# Nanobody substitutions at the surface of a DUF5348 protein

The target was a DUF5348 domain-containing protein from Bacillaceae, and the sequence used may represent a single domain of it.

Target sequence: MKNSEGNFDDMPVGEIISYEHFLYLLDTGREIEFYFNNKEYFIGHHKEGRVLWQKQIQLSDYYNGDNRILLDTFKIESVTLRELINKEHLKISTVF

The site comprised strand residues Glu33, Glu40, Phe42, Gly44, His45, His46, Thr94 and Val95, helical Thr28, and loop residues Met11, Arg30, Glu31, Lys47, Glu48, Lys55 and Phe96. The binder was a nanobody (VHH), numbered sequentially along its chain.

Starting design: QVQLQESGGGLVQAGGSLRLSCTVSGRTSSNYVMGWFRQAAGKGREFVAAMNWKTGRTYHTDSVKGRFTISKDSAKNTMYLQMNSLKPEDTAVYYCAHSGAGYPARSPDRYDNWGQGTQVTVSS

The predicted pose of the binder on its target:
Amino acid sequence: MKNSEGNFDDMPVGEIISYEHFLYLLDTGREIEFYFNNKEYFIGHHKEGRVLWQKQIQLSDYYNGDNRILLDTFKIESVTLRELINKEHLKISTVF
Amino acid sequence: QVQLQESGGGLVQAGGSLRLSCTVSGRTSSNYVMGWFRQAAGKGREFVAAMNWKTGRTYHTDSVKGRFTISKDSAKNTMYLQMNSLKPEDTAVYYCAHSGAGYPARSPDRYDNWGQGTQVTVSS
């Protein structure tokens, strides 16, 4: 799938990316590590669905549905991932 | 079906080095990923490193970056993990893993085939 800015499959290490780019990565099955306030977070993709971690601390329930809803549901410090992405607060560390 | 065989594990003192090998046989896609995981006693399998076989792109977890190097010999269908500056906390059973997808995964259940594992023990 291509976007108007090129190929979303590029490795965006250290970058702040758009909501649409983040959603594309999730929709294509990728797992994402990112930084927020100097802490690293991980959106895993397990048999039970997706889940948000900070190190070994589980921050969300497993979710096996629409990734747009996931981004409205998963939160860090009571703020949704969608809002954090749109406010440019997340920097990508690694995309798996 | 892909078959994987690890070798090269053993006992080594802290600060030492080991090189693990993983020989790949059987059918796979043209664009696949090979990974190294490790499992310490009483813990789950932890991602260590991975390589996209077609592109040669590599991935490492932060705790091994700069100390471990993943590489391949395409003619021998063999993946390697060079482990330098070993620490007691690197002690684990090391597994190689295969995924037919064209990108890596940190989660072990995204891999479709596994080797039997090779023990690495790092003494203090």
């Amino acid at each position: 799938m291509k976007n108007s800015e090129g190929n979303f499959d590029d490795m965006p290490v250290g970058e702040i990316i758009s909501y649409e780019h983040f959603l594309y990565l999730l929709d294509t099955g990728r797992e994402i590590e990112f930084y927020f306030n100097n802490k690293e977070y991980f959106i895993g993709h397990h048999k039970e669905g997706r889940v948000l971690w900070q190190k070994q601390i589980q921050l969300s329930d497993y979710y096996n549905g629409d990734n747009r809803i996931l981004l409205d549901t998963f939160k860090i410090e009571s703020v949704t991932l969608r809002e954090l992405i749109n406010k440019e607060h997340l920097k990508i560390s690694t995309v798996f | 079906q892909v078959q994987l065989q690890e070798s090269g594990g053993g006992l080594v003192q802290a600060g030492g080095s080991l090189r693990l090998s993983c020989t790949v046989s059987g059918r796979t896609s043209s664009n696949y990923v090979m990974g190294w995981f490790r499992q310490a006693a009483g813990k789950g399998r932890e991602f260590v490193a991975a390589m996209n076989w077609k592109t040669g792109r590599t991935y490492h977890t932060d705790s091994v970056k700069g100390r471990f190097t993943i590489s391949k010999d395409s003619a021998k269908n063999t993946m390697y993990l060079q482990m330098n500056s070993l620490k007691p906390e690197d002690t684990a059973v090391y597994y190689c893993a295969h995924s037919g997808a064209g990108y890596p995964a940190r989660s072990p259940d995204r891999y479709d085939n596994w080797g039997q594992g090779t023990q690495v023990t790092v003494s203090s």

The starting design engaged the target mainly through CDR3 and served as the first lead. All structures and binding effects described here were computed, and however plausible, none was measured.

## CDR3 beside target Glu31

The S107D variant was predicted to underperform the current lead. Binder Ser107 had hydrogen-bonded to target Glu31 through both its backbone and its side chain, whereas the variant could not be placed with confidence. Replacing a hydroxyl with a carboxylate probably introduced repulsion from the glutamate.

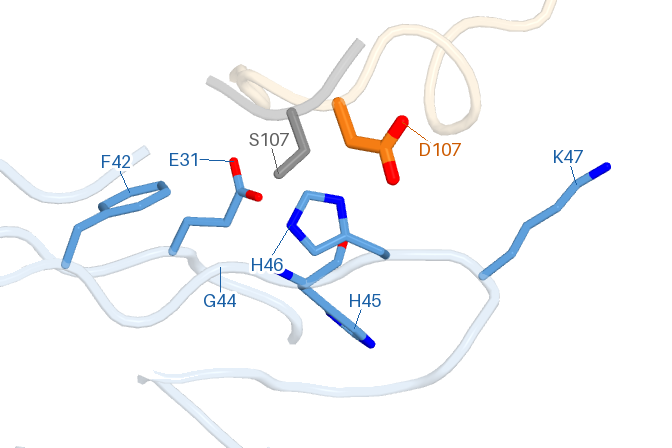
S107D near target Glu31, Phe42 and His46, with the old side chain in gray, the new one in orange and target residues in blue. Dashes in these pictures mark polar contacts in a single prediction; only those that persist from model to model count as bonds in the text.

Compared with the current lead, the binder carrying S107G showed a large loss of predicted affinity. No reliable binding mode emerged. Glycine removed the hydroxyl that had bonded to target Glu31 and may also have loosened the loop.

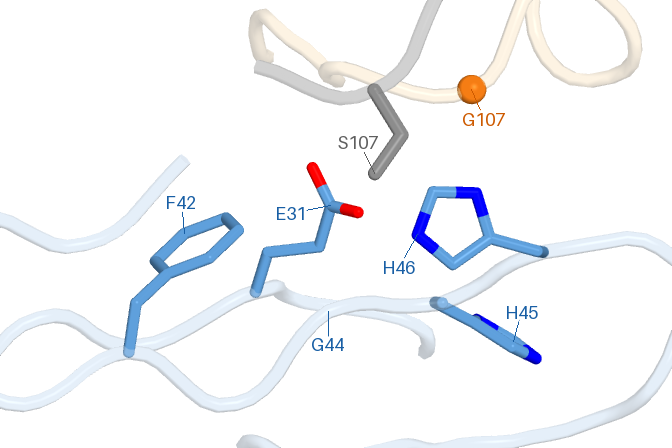
S107G with target Glu31, Phe42, Gly44, His45 and His46.

For S107N, the computed binding outlook was strongly negative. The complex was again uncertain. Although asparagine can donate hydrogen bonds, its larger amide may not have suited the space serine occupied beside target Glu31. Ser107 was retained.

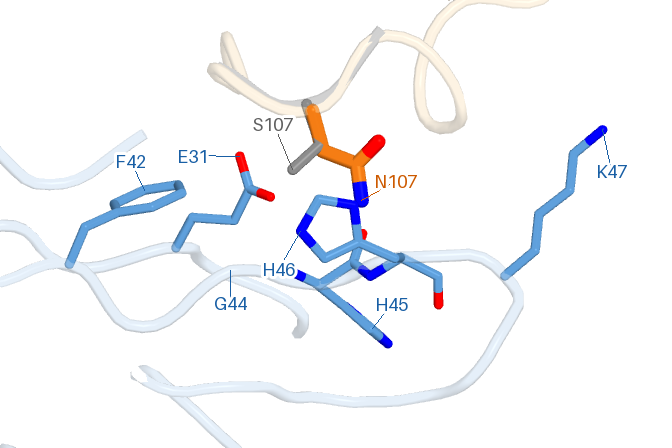
S107N laid onto the earlier pose, near target Glu31, Phe42 and His46.

## CDR2 and CDR3 around target Phe96

Once P104L was introduced, the nanobody became a tighter binder in the prediction. Like the proline it replaced, binder Leu104 lay against target Phe96, and its larger, more flexible hydrocarbon may have fitted the ring better.

Contacts also shifted in CDR2. Binder Arg57 gained a hydrogen bond to the backbone of target Val95, while approaching the like-charged Arg30, and binder Tyr59 gained one to target Glu33. Framework Phe47 lost contact with target Phe96. The benefit may therefore have come partly from a resettling of the interface. This design became the current lead.

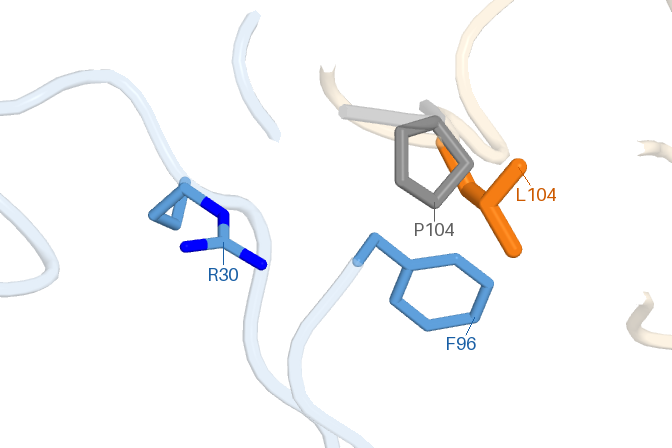
P104L with target Arg30 and Phe96.

The Y59H/Y103R/S107V variant was predicted to outperform the current lead. Binder His59 kept the tyrosine's packing against target Thr94 and Phe96 but lost its hydrogen bond to Glu33. Binder Arg103 still rested on target Arg30, now pairing like charges. Binder Val107 gave up the serine's side-chain hydrogen bond, kept the backbone bond to target Glu31, and added packing against Glu31, Phe42, Gly44 and His46. Binder Phe47 also regained contact with target Phe96.

The compact valine plausibly filled space that serine had left open, but the gain could not be assigned to any one substitution. All three were carried forward in the new lead.

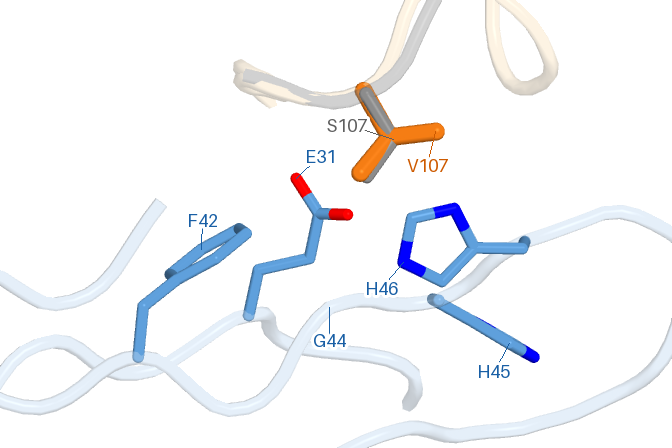
S107V with target Glu31, Phe42, Gly44, His45 and His46.

## CDR3 along target His45 to Glu48

Relative to the current lead, the binder carrying V107I/D109G/R110G showed a steep drop in predicted affinity. Its position on the target was unresolved. In the lead, binder Asp109 had packed against target His46 and Lys47 and bonded to the Lys47 backbone, while binder Arg110 had packed against target His45 and bonded to its backbone. The glycines removed both side chains, and isoleucine may have crowded the valine's site, although these effects could not be separated.

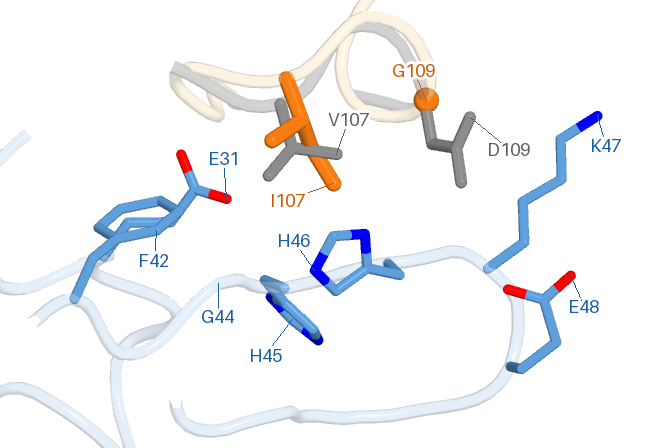
V107I and D109G laid onto the earlier pose, near target Glu31, Phe42, His46 and Lys47.

The predicted binding outlook for R103S/L104F/R110S was strongly unfavorable. No dependable complex was obtained. Serine at binder position 103 removed the like-charge pairing with target Arg30, but probably also the packing there. Phenylalanine placed a bulkier group where Leu104 had met target Phe96, and Ser110 was probably too short to reproduce the arginine's contacts with target His45. Any of these could have contributed.

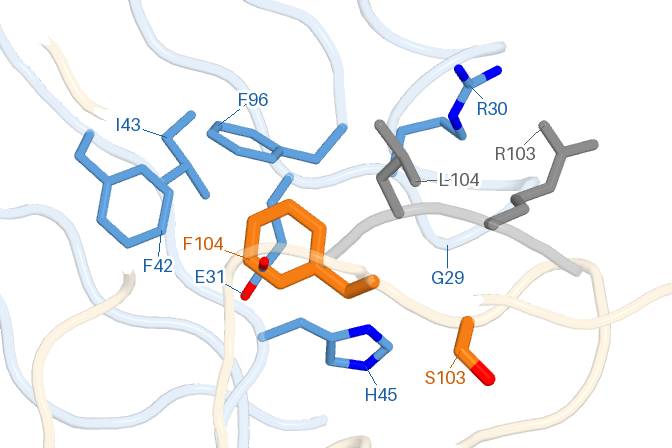
L104F and R103S laid onto the earlier pose, near target Arg30, Glu31 and Phe96.

With R110T introduced alone, the nanobody became a much weaker binder in the model. The variant had no well-defined pose. Threonine can form hydrogen bonds, but it probably lacked the reach with which binder Arg110 had both lain along target His45 and bonded to its backbone.

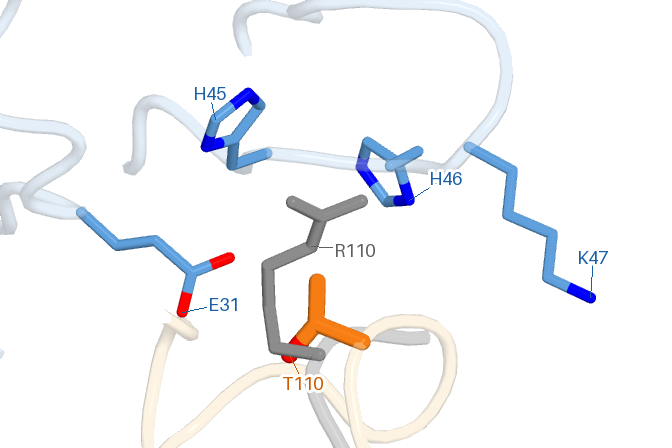
R110T laid onto the earlier pose, with target Glu31, His45, His46 and Lys47.

The R110I variant's predicted binding fell far below that of the current lead. Its placement was likewise uncertain. Isoleucine offered hydrocarbon surface for target His45 but no side-chain donor or positive charge, suggesting that a nonpolar group could not stand in for arginine.

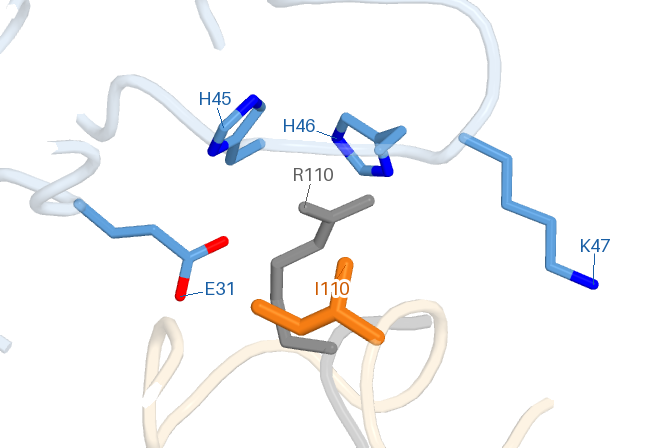
R110I laid onto the earlier pose, with target Glu31, His45, His46 and Lys47.

In comparison to the current lead, the binder carrying D109S showed a large computed loss of affinity. Binder Asp109 had sat near the like-charged target Glu48, so a neutral residue might have seemed helpful, yet the variant did not settle into a reliable pose. The aspartate's hydrogen bond to the target Lys47 backbone and its packing against His46 and Lys47 apparently outweighed any repulsion.

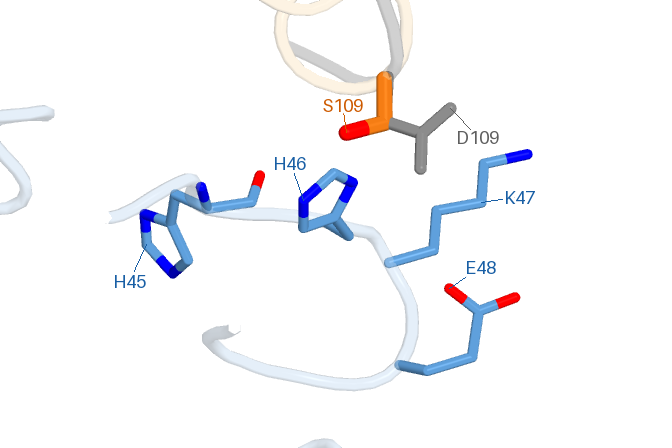
D109S laid onto the earlier pose, with target His45, His46, Lys47 and Glu48.

## CDR2 and CDR3 across the site

For R57H/L104P/D109Y, the modelled binding outlook was very poor. The complex could not be modelled with confidence. Binder Arg57 had packed against target Met11 and bonded to the Val95 backbone, contacts that a shorter histidine might not reach. Proline reversed the earlier favorable substitution beside target Phe96, and tyrosine replaced the small Asp109 with a bulky ring beside target Lys47. Each was a plausible liability, and none was isolated here.

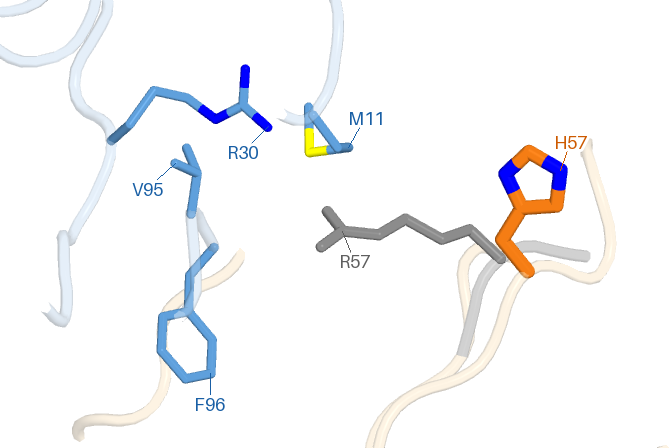
R57H laid onto the earlier pose, with target Met11, Arg30, Val95 and Phe96.

Once R103F/L104I/R106Y was introduced, the nanobody was expected to bind far more weakly. No trustworthy pose remained. Binder Arg106 had formed a salt bridge with target Glu33, packed against Phe42 and Phe96, and bonded through its backbone to Glu31. Tyrosine could not preserve the salt bridge, which offered a likely explanation. The effects of phenylalanine beside target Arg30 and isoleucine beside target Phe96 remained unknown.

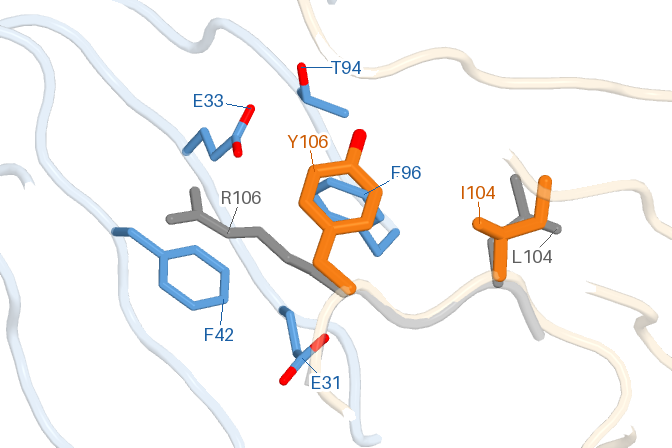
R106Y and L104I laid onto the earlier pose, near target Glu33, Phe42 and Phe96.

## CDR3 facing target Arg30, Glu31 and His45

The V107Q variant was predicted to underperform the current lead by a wide margin. Its binding mode was undetermined. Binder Val107 had fitted among target Glu31, Phe42, Gly44 and His46, where glutamine was probably too long and polar. Together with the aspartate, asparagine and glycine results, this suggested a site that required a side chain, but a compact and uncharged one.

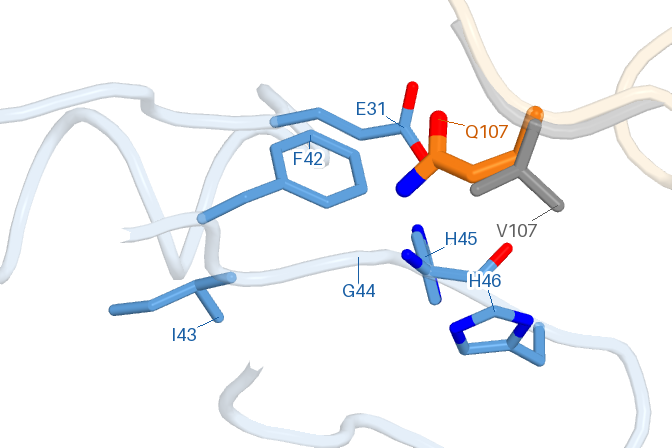
V107Q laid onto the earlier pose, near target Glu31, Phe42, Gly44 and His46.

Against the current lead, the binder carrying R103Y showed a large gain in predicted affinity. Binder Tyr103 kept the packing against target Arg30 and removed the like-charge pairing. An aromatic ring can lie favorably against a guanidinium group, so relief of repulsion and a better packing partner may both have contributed.

This substitution restored the starting residue, suggesting that Y59H/Y103R/S107V had improved despite its arginine. The design became the current lead, with His59, Leu104 and Val107 retained.

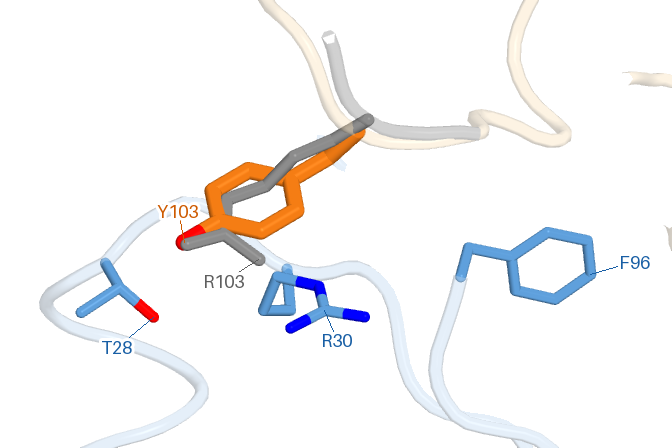
R103Y with target Thr28, Arg30 and Phe96.

The binding outlook computed for R110F was sharply negative. The variant lacked a reliable pose. Phenylalanine could in principle stack against target His45, but it could not donate a side-chain hydrogen bond to that residue's backbone. As with threonine and isoleucine, it probably supplied only part of what binder Arg110 had provided.

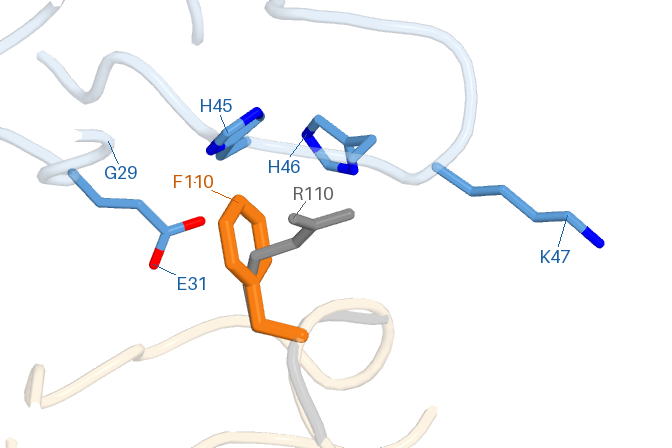
R110F laid onto the earlier pose, near target Glu31, His45 and Lys47.

After L104A/A105P/V107D was introduced, the nanobody became a far weaker binder in the prediction. Its placement was again doubtful. Alanine reduced the surface that binder Leu104 had offered to target Phe96. Binder Ala105 had only grazed target Glu31 and Phe96, but proline could have altered the loop backbone. Aspartate replaced the well-packed Val107 with a negative charge beside target Glu31, echoing S107D, although the individual effects were not resolved.

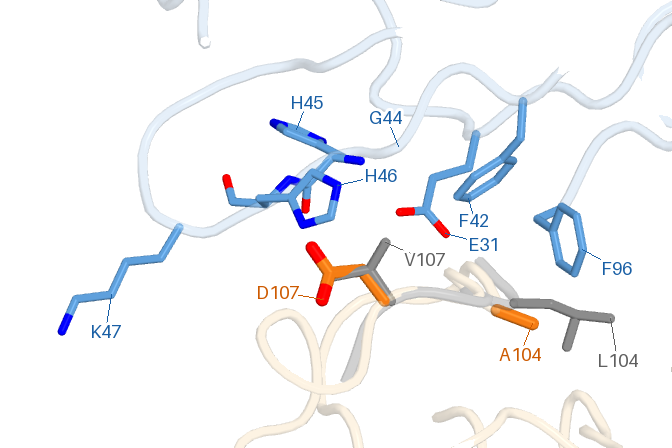
V107D and L104A laid onto the earlier pose, near target Glu31, Phe42 and Phe96.

## The final interface

The best design overall differed from the start by Y59H/P104L/S107V. Its predicted binding was far better than that of the starting design, and its interface was modelled with confidence.

Final design: QVQLQESGGGLVQAGGSLRLSCTVSGRTSSNYVMGWFRQAAGKGREFVAAMNWKTGRTHHTDSVKGRFTISKDSAKNTMYLQMNSLKPEDTAVYYCAHSGAGYLARVPDRYDNWGQGTQVTVSS

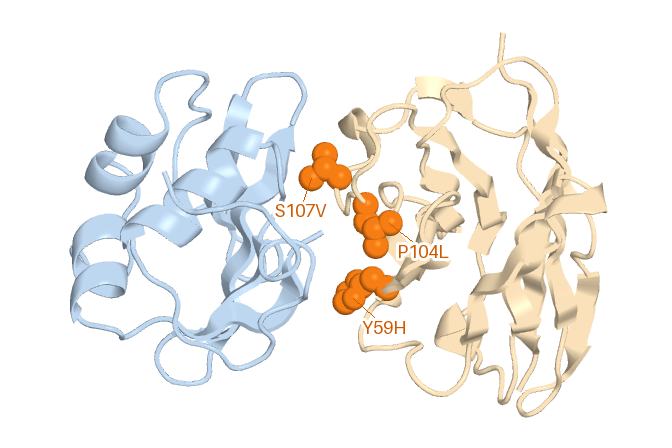
The whole final complex, with the target in pale blue, the binder in pale orange and the side chains that differ from the start as orange spheres.

The predictions favored an interface carried mainly by CDR3. At binder position 103, they preferred an aromatic tyrosine to arginine against target Arg30, and at 104, an aliphatic leucine to proline against target Phe96. Position 107 suited a compact, uncharged side chain, with valine packing among target Glu31, Phe42 and Gly44 to His46. Position 109 favored aspartate over serine beside target Lys47, and position 110 favored a long, hydrogen-bonding arginine along target His45.

Binder Arg106 supplied the salt bridge to target Glu33, while Phe47, Arg57 and His59 covered the region from target Thr94 to Phe96, although none of these was tested alone. The predictions argued against a positive charge at 103, against glycine, acids or amides at 107, and against short or purely nonpolar residues at 110. They also cautioned against removing a residue merely because it lay near a like charge, since Asp109 appeared to contribute more through its contacts than it cost in repulsion.